Walk-through of an antibody Fv against a DUF1870 family protein

The surface covered by this binder is mostly helical. Acidic side chains sit among basic ones, with greasy patches between them and a few loop and strand residues nearby. Such a surface offers a binder both charges to pair with and hydrophobic ground to cover. It belongs to a DUF1870 family protein from Mobiluncus mulieris; the sequence may be one domain of it.

Target sequence: MTGAEFRLKRRTLGLSIEEFAERLKVNLRTVRRWENGEWEIPPNAIAFLDNLWQKNIEKANIVLDRLDSIATEQGKDPETVVLHTYRTRKGHYEADPGQTWSEHTSAIGIIAIALELYGYPFTVEYVENPELTREDEGEHPCGN

The binder is an antibody Fv, with a heavy chain variable domain (HC) and a light chain variable domain (LC). Residues are numbered sequentially along each chain as shown, not by an antibody scheme.

Starting design: VH: EVKLQESGPSLVKPSQTLSLTCSVTGDSINKRKWSWIRQFPGNRLEYMGFVRLFFFISYNPSLKSRISITRDTSKNQYYLDLNSVTTEDTAVYYCANGYAAYWGQGTTVTVSS VL: DIELTQSPATLSVTPGNSVSISCRASQSLNFEEGFIPLFWYQQKSHESPRLLIKYASKLESGIPSRFSGSGSGTDFTLSINSVETEDLAVYFCQQGLQLYQTFGGGTKLEIK

Co-folded model of the target and the binder:
Amino acid sequence: MTGAEFRLKRRTLGLSIEEFAERLKVNLRTVRRWENGEWEIPPNAIAFLDNLWQKNIEKANIVLDRLDSIATEQGKDPETVVLHTYRTRKGHYEADPGQTWSEHTSAIGIIAIALELYGYPFTVEYVENPELTREDEGEHPCGN
Amino acid sequence: EVKLQESGPSLVKPSQTLSLTCSVTGDSINKRKWSWIRQFPGNRLEYMGFVRLFFFISYNPSLKSRISITRDTSKNQYYLDLNSVTTEDTAVYYCANGYAAYWGQGTTVTVSS
Amino acid sequence: DIELTQSPATLSVTPGNSVSISCRASQSLNFEEGFIPLFWYQQKSHESPRLLIKYASKLESGIPSRFSGSGSGTDFTLSINSVETEDLAVYFCQQGLQLYQTFGGGTKLEIK
Repeated sequence: MTGAEFRLKRRTLGLSIEEFAERLKVNLRTVRRWENGEWEIPPNAIAFLDNLWQKNIEKANIVLDRLDSIATEQGKDPETVVLHTYRTRKGHYEADPGQTWSEHTSAIGIIAIALELYGYPFTVEYVENPELTREDEGEHPCGN
Repeated sequence: EVKLQESGPSLVKPSQTLSLTCSVTGDSINKRKWSWIRQFPGNRLEYMGFVRLFFFISYNPSLKSRISITRDTSKNQYYLDLNSVTTEDTAVYYCANGYAAYWGQGTTVTVSS
Repeated sequence: DIELTQSPATLSVTPGNSVSISCRASQSLNFEEGFIPLFWYQQKSHESPRLLIKYASKLESGIPSRFSGSGSGTDFTLSINSVETEDLAVYFCQQGLQLYQTFGGGTKLEIK
């Protein structure tokens, strides 16, 4: 895997250099040197990235599988899929603290591309804020 | 209504290639996920792999070096090729749609000298 | 890869009684928003498998309501309430979380 390919995959998954370095427990300068081609990328870093990449492909496949099931049951293509994203980093964190907002948004983008490629129409909407209605961001108790 | 039908030889010699065809009616093979599943004597089911449009293909890792799943859009058919068969490949072979909500009738393939 | 372990391997029951069949996954099958790509199939002698339950708990159209599915994470159950003689079959679970999917080893239901 080249440094260019490594950077492309990391960015496609919505991970900053800082977030990626933190998960691998390495200095962010190390990740930069890998991506610039200055240092050889260790197998464990490649395996970690490829696992995340594979998980996103699996998510897209599950969404396609569900739509295929509906289409074959109905004998026609399903109605427009509604994909949900979050307005704010805070709103996403409350709903899924194990994933960053950028990671989530990128995962939705990958699904959207798959839907378009396989001919399933979609729209994108914000979820209601899990803390409160859309208008009430400042009152929720979570500080992250 | 989606219907699937397997066809191909019922007897294959060891070391040869097993080649099966699935004919699909009621849906387009380009729109969905299409699978091969086999059932060994003693009822064990093994998912062999699937194909989708645009080279979205996945194989069972234990078969990876021997298996190929391909399609022919003009015939609305997809195919299984399994290379270098042994007697352990004796099974009933099914084609199925991606969720296996629709299965073919199955075709028994015996690998024997 | 995800291994699915079914128990028991064989089950014998008198018509009218209820049974449960277990499927345990080597890792969680939970997907986003509570979706669980876990499926149950029935296979009668000389027939192709038939889908009974999808998404762990959703009954497939045309399947009798005496069949039900439950569970999440790694532990799943197929229940048959008031077993009928036509339920003589082998039952399989399957996971659809990974690109290559796996089946449980099967549970043979015998009617006594």

In the starting model, HC Arg52 formed salt bridges with target Asp65 and Asp68, and HC Lys33 formed another with Asp65. HC Phe54 and Phe56 and LC Phe31, Phe35 and Leu99 supplied most of the hydrophobic packing. LC Lys54 paired with target Glu73.

The structures and the binding outcomes here are plausible, but all of them were computed and none was measured. Each candidate below was compared with the baseline, meaning the best design so far, and replaced it only if it ranked higher.

1. Candidate 1 combined HC F56L with LC Y55I, and it ranked lower than the baseline. Phe56, in CDR-H2, had packed on target Ile57 and Asn61; Leu56 made only slight contact there. Tyr55, in CDR-L2, had lightly touched target Arg66 and Ser69, and Ile55 held no steady contact. The smaller, non-aromatic side chain at HC 56 probably covered less of the surface, though the two effects cannot be separated.

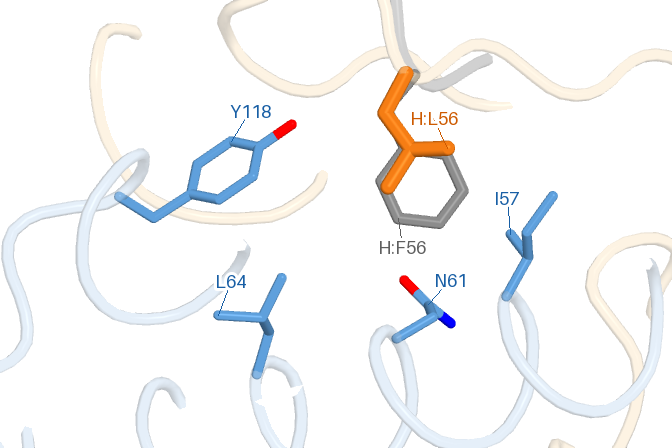
HC F56L, shown with target Ile57, Asn61, Leu64 and Tyr118; the old side chain is gray, the new one orange and the target blue. Each close-up shows one of several predicted models, with close polar atoms joined by dashes; some don't hold up in repeat predictions, and the text doesn't count them.

2. Candidate 2 paired HC N97D, in CDR-H3, with LC Y55L, and by the score it was inferior. Asn97 had brushed target Thr72 and Tyr55 had brushed Arg66 and Ser69; neither replacement kept a steady contact. Elsewhere there was some compensation: HC Arg32 exchanged its hydrogen bond to target Tyr120 for one to Thr72, and LC Lys58 gained a salt bridge with Glu73. With losses and gains mixed, the contacts do not clearly explain the result.

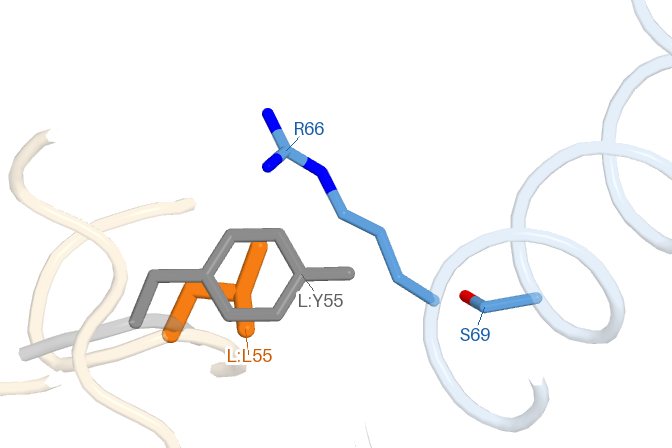
LC Y55L, shown with target Arg66 and Ser69.

3. Candidate 3 carried HC R52I and LC Y55S, and its modelled interaction was far weaker. In CDR-H2, Arg52 had bridged target Asp65 and Asp68, hydrogen-bonded to Asn61, and packed on Leu64 and Tyr118. Ile52 kept only the packing on Tyr118. Ser55 lost the light touches of Tyr55. An uncharged side chain cannot form salt bridges, which likely accounts for much of the drop, although LC Y55S may have contributed.

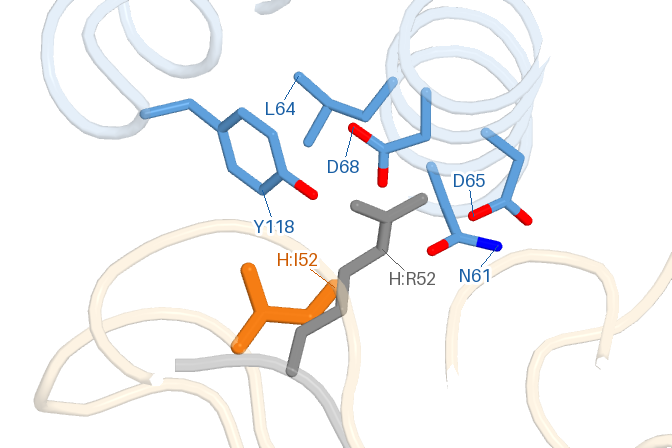
HC R52I, shown with target Asn61, Leu64, Asp65, Asp68 and Tyr118.

4. Candidate 4 joined HC K33Y to LC F35E, and it ranked far lower. In the baseline, Lys33 of CDR-H1 formed a salt bridge with target Asp65, while Phe35 of CDR-L1 packed on Ile62 and Arg66. The model of the new complex was too uncertain for its contacts to be read. Losing the positive charge that faced Asp65 is one plausible cause; burying a charge where Phe35 had packed is another.

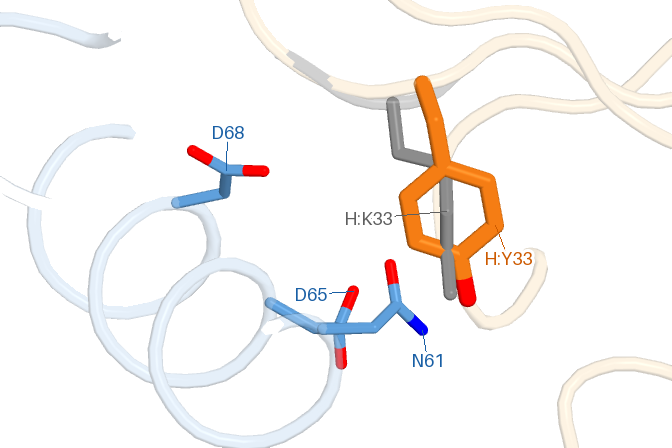
HC K33Y, shown with target Asn61, Asp65 and Asp68.

5. Candidate 5 changed only the light chain, with E32T + Y55H + L99T, and was far inferior by the score. Glu32, in CDR-L1, had formed a salt bridge with target Lys59, which Thr32 did not replace. His55 had no steady contact. In CDR-L3, Leu99 had packed on Ile57, Glu58 and Asn61, and the smaller, more polar Thr99 let go of Ile57. HC Arg52 also lost its hydrogen bond to Asn61. The lost charge pair and the reduced greasy contact both probably hurt, in unknown proportions.

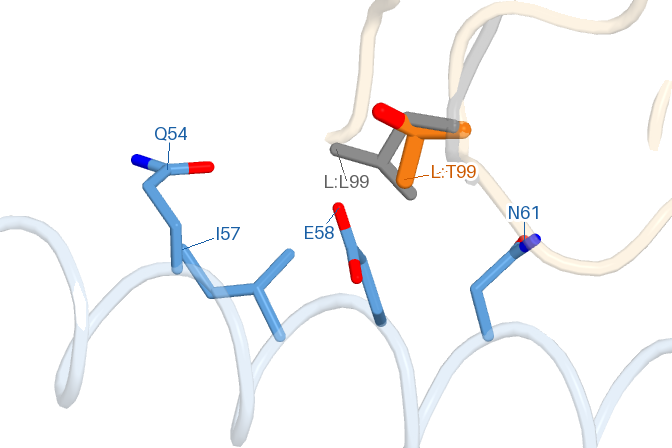
LC L99T, shown with target Gln54, Ile57, Glu58 and Asn61.

6. Candidate 6 held two heavy-chain substitutions, R32E + L53S, and ranked level with the baseline, which therefore stayed in place. Glu32, in CDR-H1, still packed on target Asp68, but its hydrogen bond went to Thr72 instead of Tyr120. Ser53, in CDR-H2, gave up packing on Tyr118 yet kept the hydrogen bond made by its own backbone. A backbone bond can survive a change of side chain, which may be why so little was lost at HC 53.

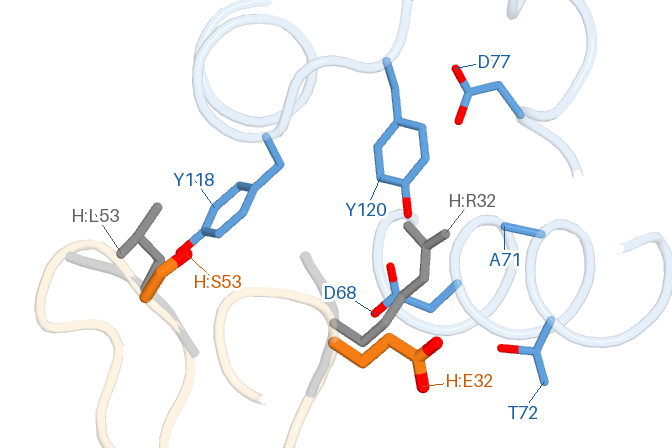
HC R32E and L53S, shown with target Asp68, Ala71, Thr72, Asp77, Tyr118 and Tyr120.

7. Candidate 7 brought together HC R32I + F54M and LC L99Y, and its modelled interaction was much weaker. Before the change, Arg32 packed on target Asp68 and hydrogen-bonded to Tyr120, Phe54 packed on Leu117 and Tyr118, and Leu99 packed on Ile57, Glu58 and Asn61. The new pose was not reliable enough to show what replaced these contacts, so the fall cannot be assigned to any one substitution.

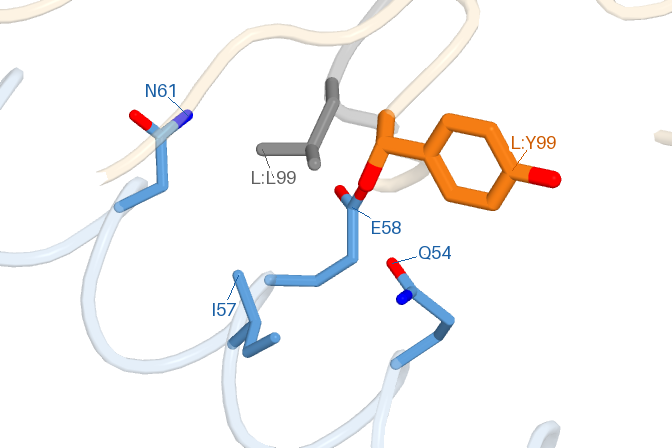
LC L99Y, shown with target Gln54, Ile57, Glu58 and Asn61.

8. Candidate 8 combined HC Y99T with LC K58E + L97Y. It ranked higher, and all three substitutions were carried into the new baseline. In CDR-H3, Tyr99 had packed on target Asp65 and Ser69; Thr99 packed on Asp68 and Ser69. In CDR-L2, Lys58 had made no steady contact, whereas Glu58 formed a salt bridge with Arg66. In CDR-L3, Tyr97 packed on Ile62, which Leu97 had only grazed. The new pairing of opposite charges is a likely contributor, but the three were not tested apart.

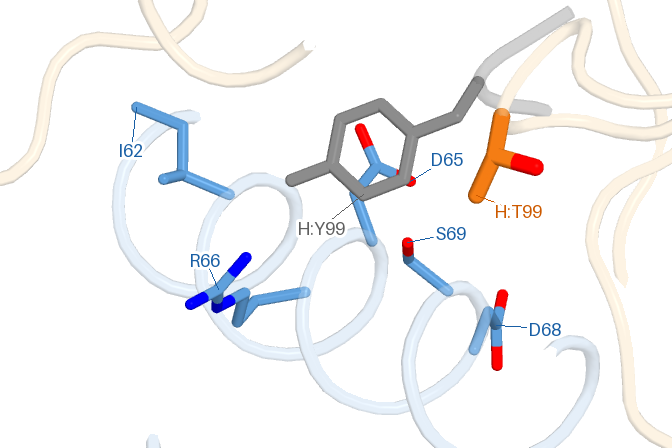
HC Y99T, shown with target Ile62, Asp65, Arg66, Asp68 and Ser69.

9. Candidate 9 carried HC K31R + Y102A and came out about even, so the baseline was kept. In CDR-H1, Lys31 had formed a salt bridge with target Asp77 and packed on Tyr120. Arg31 preserved the salt bridge, as expected of another positive side chain, but not the packing. In CDR-H3, Ala102 lost the contact of Tyr102 with Thr72. That contact seems to have counted for little, unless a gain at HC 31 hid its loss.

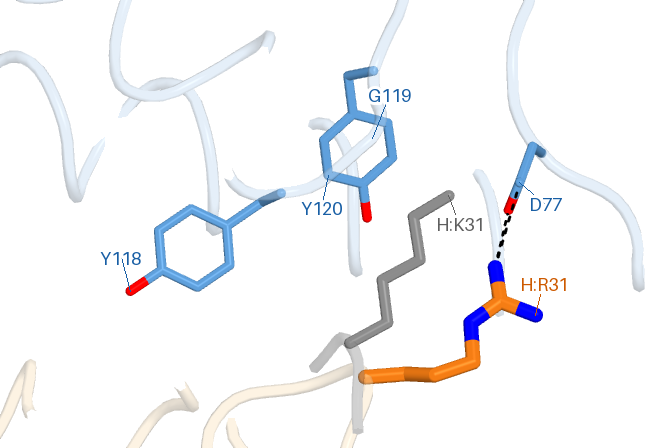
HC K31R, shown with target Asp77, Tyr118, Gly119 and Tyr120.

10. Candidate 10 put HC R32M + F54V together with LC Y55K, and it ranked far lower. Met32 still packed on target Asp68, and added Ala71, but could not keep the salt bridge with Asp77 or the hydrogen bond to Tyr120. Val54 lost contact with Leu117 and Tyr118. Lys55 no longer packed on Arg66, a residue of like charge. Further losses were HC Arg52's hydrogen bond to Asn61 and LC Glu58's salt bridge with Arg66. The damage was spread too widely to blame one change.

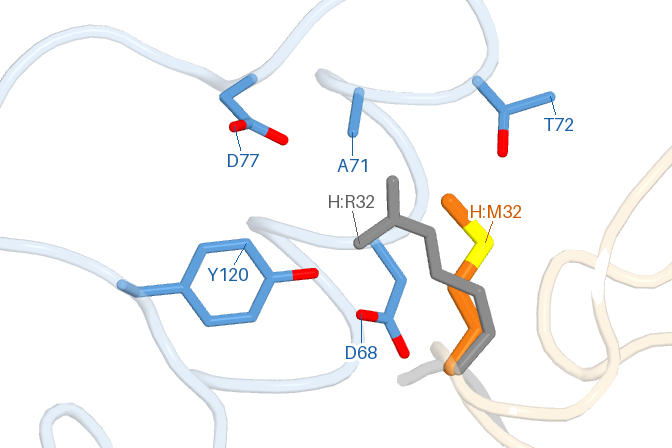
HC R32M, shown with target Asp68, Ala71, Thr72, Asp77 and Tyr120.

11. Candidate 11 joined HC K31T + F54M to LC F31Q, and by the score it was neither superior nor inferior. The baseline remained. Thr31 lost the salt bridge with target Asp77, and Met54 only skimmed Leu117 and Tyr118. In CDR-L1, Phe31 had packed on Lys59, Ile62 and Val63, while Gln31 kept only Ile62. In partial exchange, LC Tyr55 packed on Ser69 and its side chain hydrogen-bonded to the backbone of Asp65. These gains may have offset the losses.

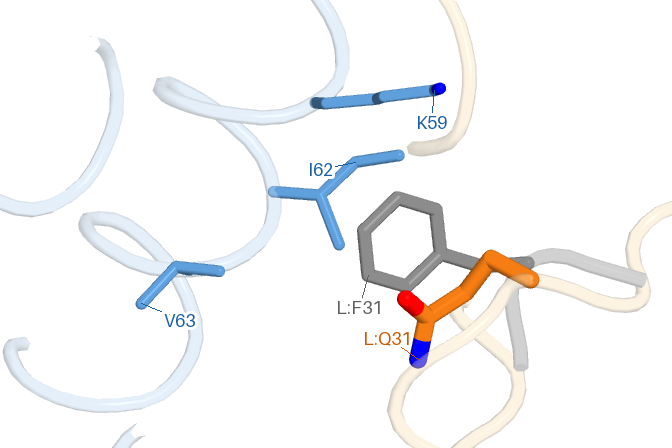
LC F31Q, shown with target Lys59, Ile62 and Val63.

12. Candidate 12 used two substitutions in CDR-H2, L53G + F56W, and its modelled interaction became stronger. Both passed into the baseline. Trp56 packed on the same target residues as Phe56 had: Ile57, Asn61 and Tyr118. Gly53 lost the backbone hydrogen bond to Tyr118, and neighboring HC Phe54 lost its packing on Leu117 and Tyr118. The larger aromatic surface of tryptophan may have outweighed those losses, though the contact pattern alone does not prove it.

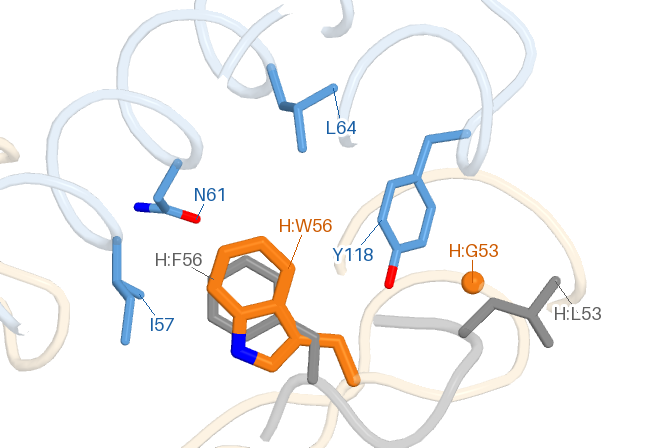
HC F56W and L53G, shown with target Ile57, Asn61, Leu64 and Tyr118.

13. Candidate 13 carried HC R52E with LC F31L + G96R, and it was far inferior by the score. Glu52 placed a negative charge close to target Asp65 and Asp68, where Arg52 had formed salt bridges. Leu31 kept Ile62 but lost Lys59 and Val63, and Arg96 touched Ile62 as lightly as Gly96 had. Repulsion between like charges at HC 52 is the most direct explanation, with the light-chain changes as possible contributors.

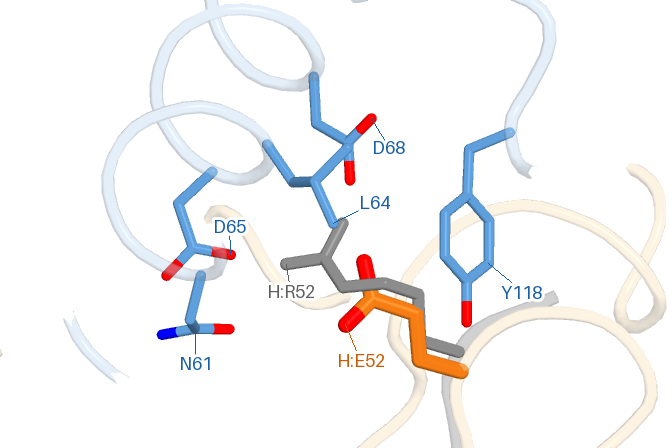
HC R52E, shown with target Asn61, Leu64, Asp65, Asp68 and Tyr118.

14. Candidate 14 altered three light-chain positions, F35R + Y55R + Y100F, and ranked lower. Phe35 had packed on target Ile62 and Arg66; Arg35 lost Ile62 and set its positive charge near that of Arg66. Arg55 did form a salt bridge with Glu73, but gave up Tyr55's packing on Arg66. Phe100, in CDR-L3, lost a faint contact with Gln54. LC Glu58 also lost its salt bridge with Arg66. Crowding positive charge around Arg66 probably outweighed the new pair.

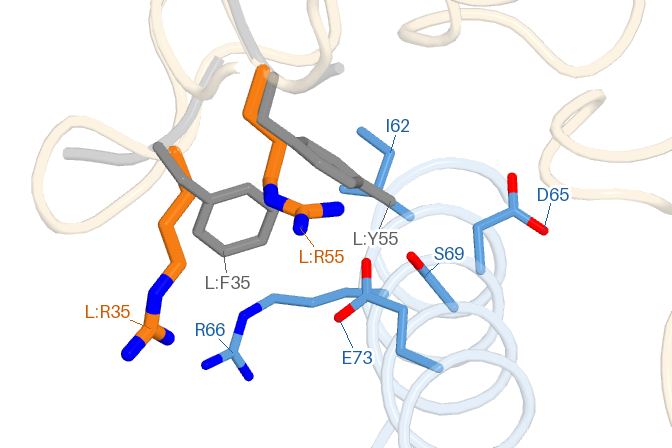
LC Y55R and F35R, shown with target Ile62, Asp65, Arg66, Ser69 and Glu73.

15. Candidate 15 combined HC A100G with LC F35I + Q101P. It was superior to the baseline, and all three substitutions were kept. HC 100, in CDR-H3, made no steady contact before or after. Ile35 packed on target Arg66 but no longer on Ile62, and Pro101, in CDR-L3, lost a light touch on Asp65. LC Tyr55 gained packing on Ser69 and a side-chain hydrogen bond to the backbone of Asp65. Those gains may have helped, but no single substitution can be credited.

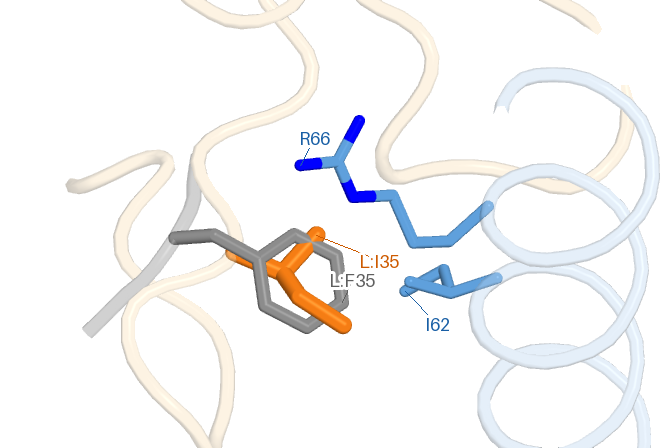
LC F35I, shown with target Ile62 and Arg66.

16. Candidate 16 tried LC E32K + Y55L, and its modelled interaction was weaker, so the baseline stood. Glu32 had lightly touched target Lys59; Lys32 instead grazed Asp96 and His104. Leu55 still packed on Arg66 but lost Ser69 and the hydrogen bonds to the backbone of Asp65 and Arg66. Leucine's side chain has no group able to hydrogen-bond, which plausibly explains part of the decline.

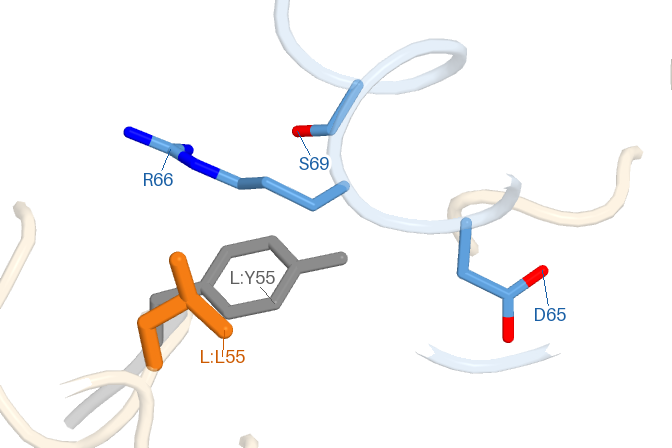
LC Y55L, shown with target Asp65, Arg66 and Ser69.

The best design overall was therefore candidate 15, which ranked far higher than the starting design. It carried HC L53G + F56W + Y99T + A100G and LC F35I + K58E + L97Y + Q101P.

Final design: VH: EVKLQESGPSLVKPSQTLSLTCSVTGDSINKRKWSWIRQFPGNRLEYMGFVRGFFWISYNPSLKSRISITRDTSKNQYYLDLNSVTTEDTAVYYCANGTGAYWGQGTTVTVSS VL: DIELTQSPATLSVTPGNSVSISCRASQSLNFEEGIIPLFWYQQKSHESPRLLIKYASELESGIPSRFSGSGSGTDFTLSINSVETEDLAVYFCQQGYQLYPTFGGGTKLEIK

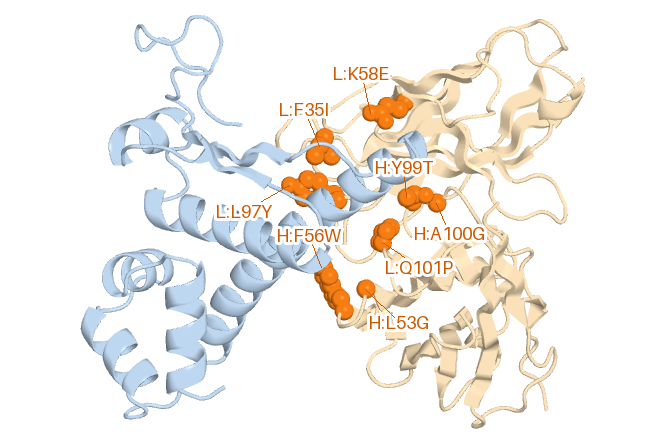
The whole final complex, with the target in pale blue, the binder in pale orange, and side chains that differ from the start as orange spheres.

What do the predictions favor against this target? Most clearly, a positive side chain at HC 52, facing Asp65 and Asp68: both the neutral and the negative replacement came with large losses, though never alone. Lysine at HC 33, also paired with Asp65, looked worth keeping on thinner evidence. At HC 56 a large aromatic was favored for covering Ile57 and Asn61, since leucine accompanied a decline and tryptophan a gain.

On the light chain, the predictions favored keeping Tyr55, which could reach Arg66, Ser69 and the backbone of Asp65. Every candidate that replaced it ranked lower, always with other changes present. Leu99 also deserved caution, as both of its replacements appeared in candidates that fell far. At LC 35 an uncharged, hydrophobic side chain beside Arg66 was favored over a charged one, and a negative residue at LC 58 could pair with Arg66.

Other positions seemed more tolerant. HC 53 accepted serine or glycine, and HC Phe54 could lose its contacts without a predicted penalty in some settings. HC 32 was less clear: glutamate was tolerated, but candidates with hydrophobic replacements fell far. The main things to avoid were negative charge facing Asp65 and Asp68 at HC 52, extra positive charge crowding Arg66, and small or polar side chains where the binder covers Ile57.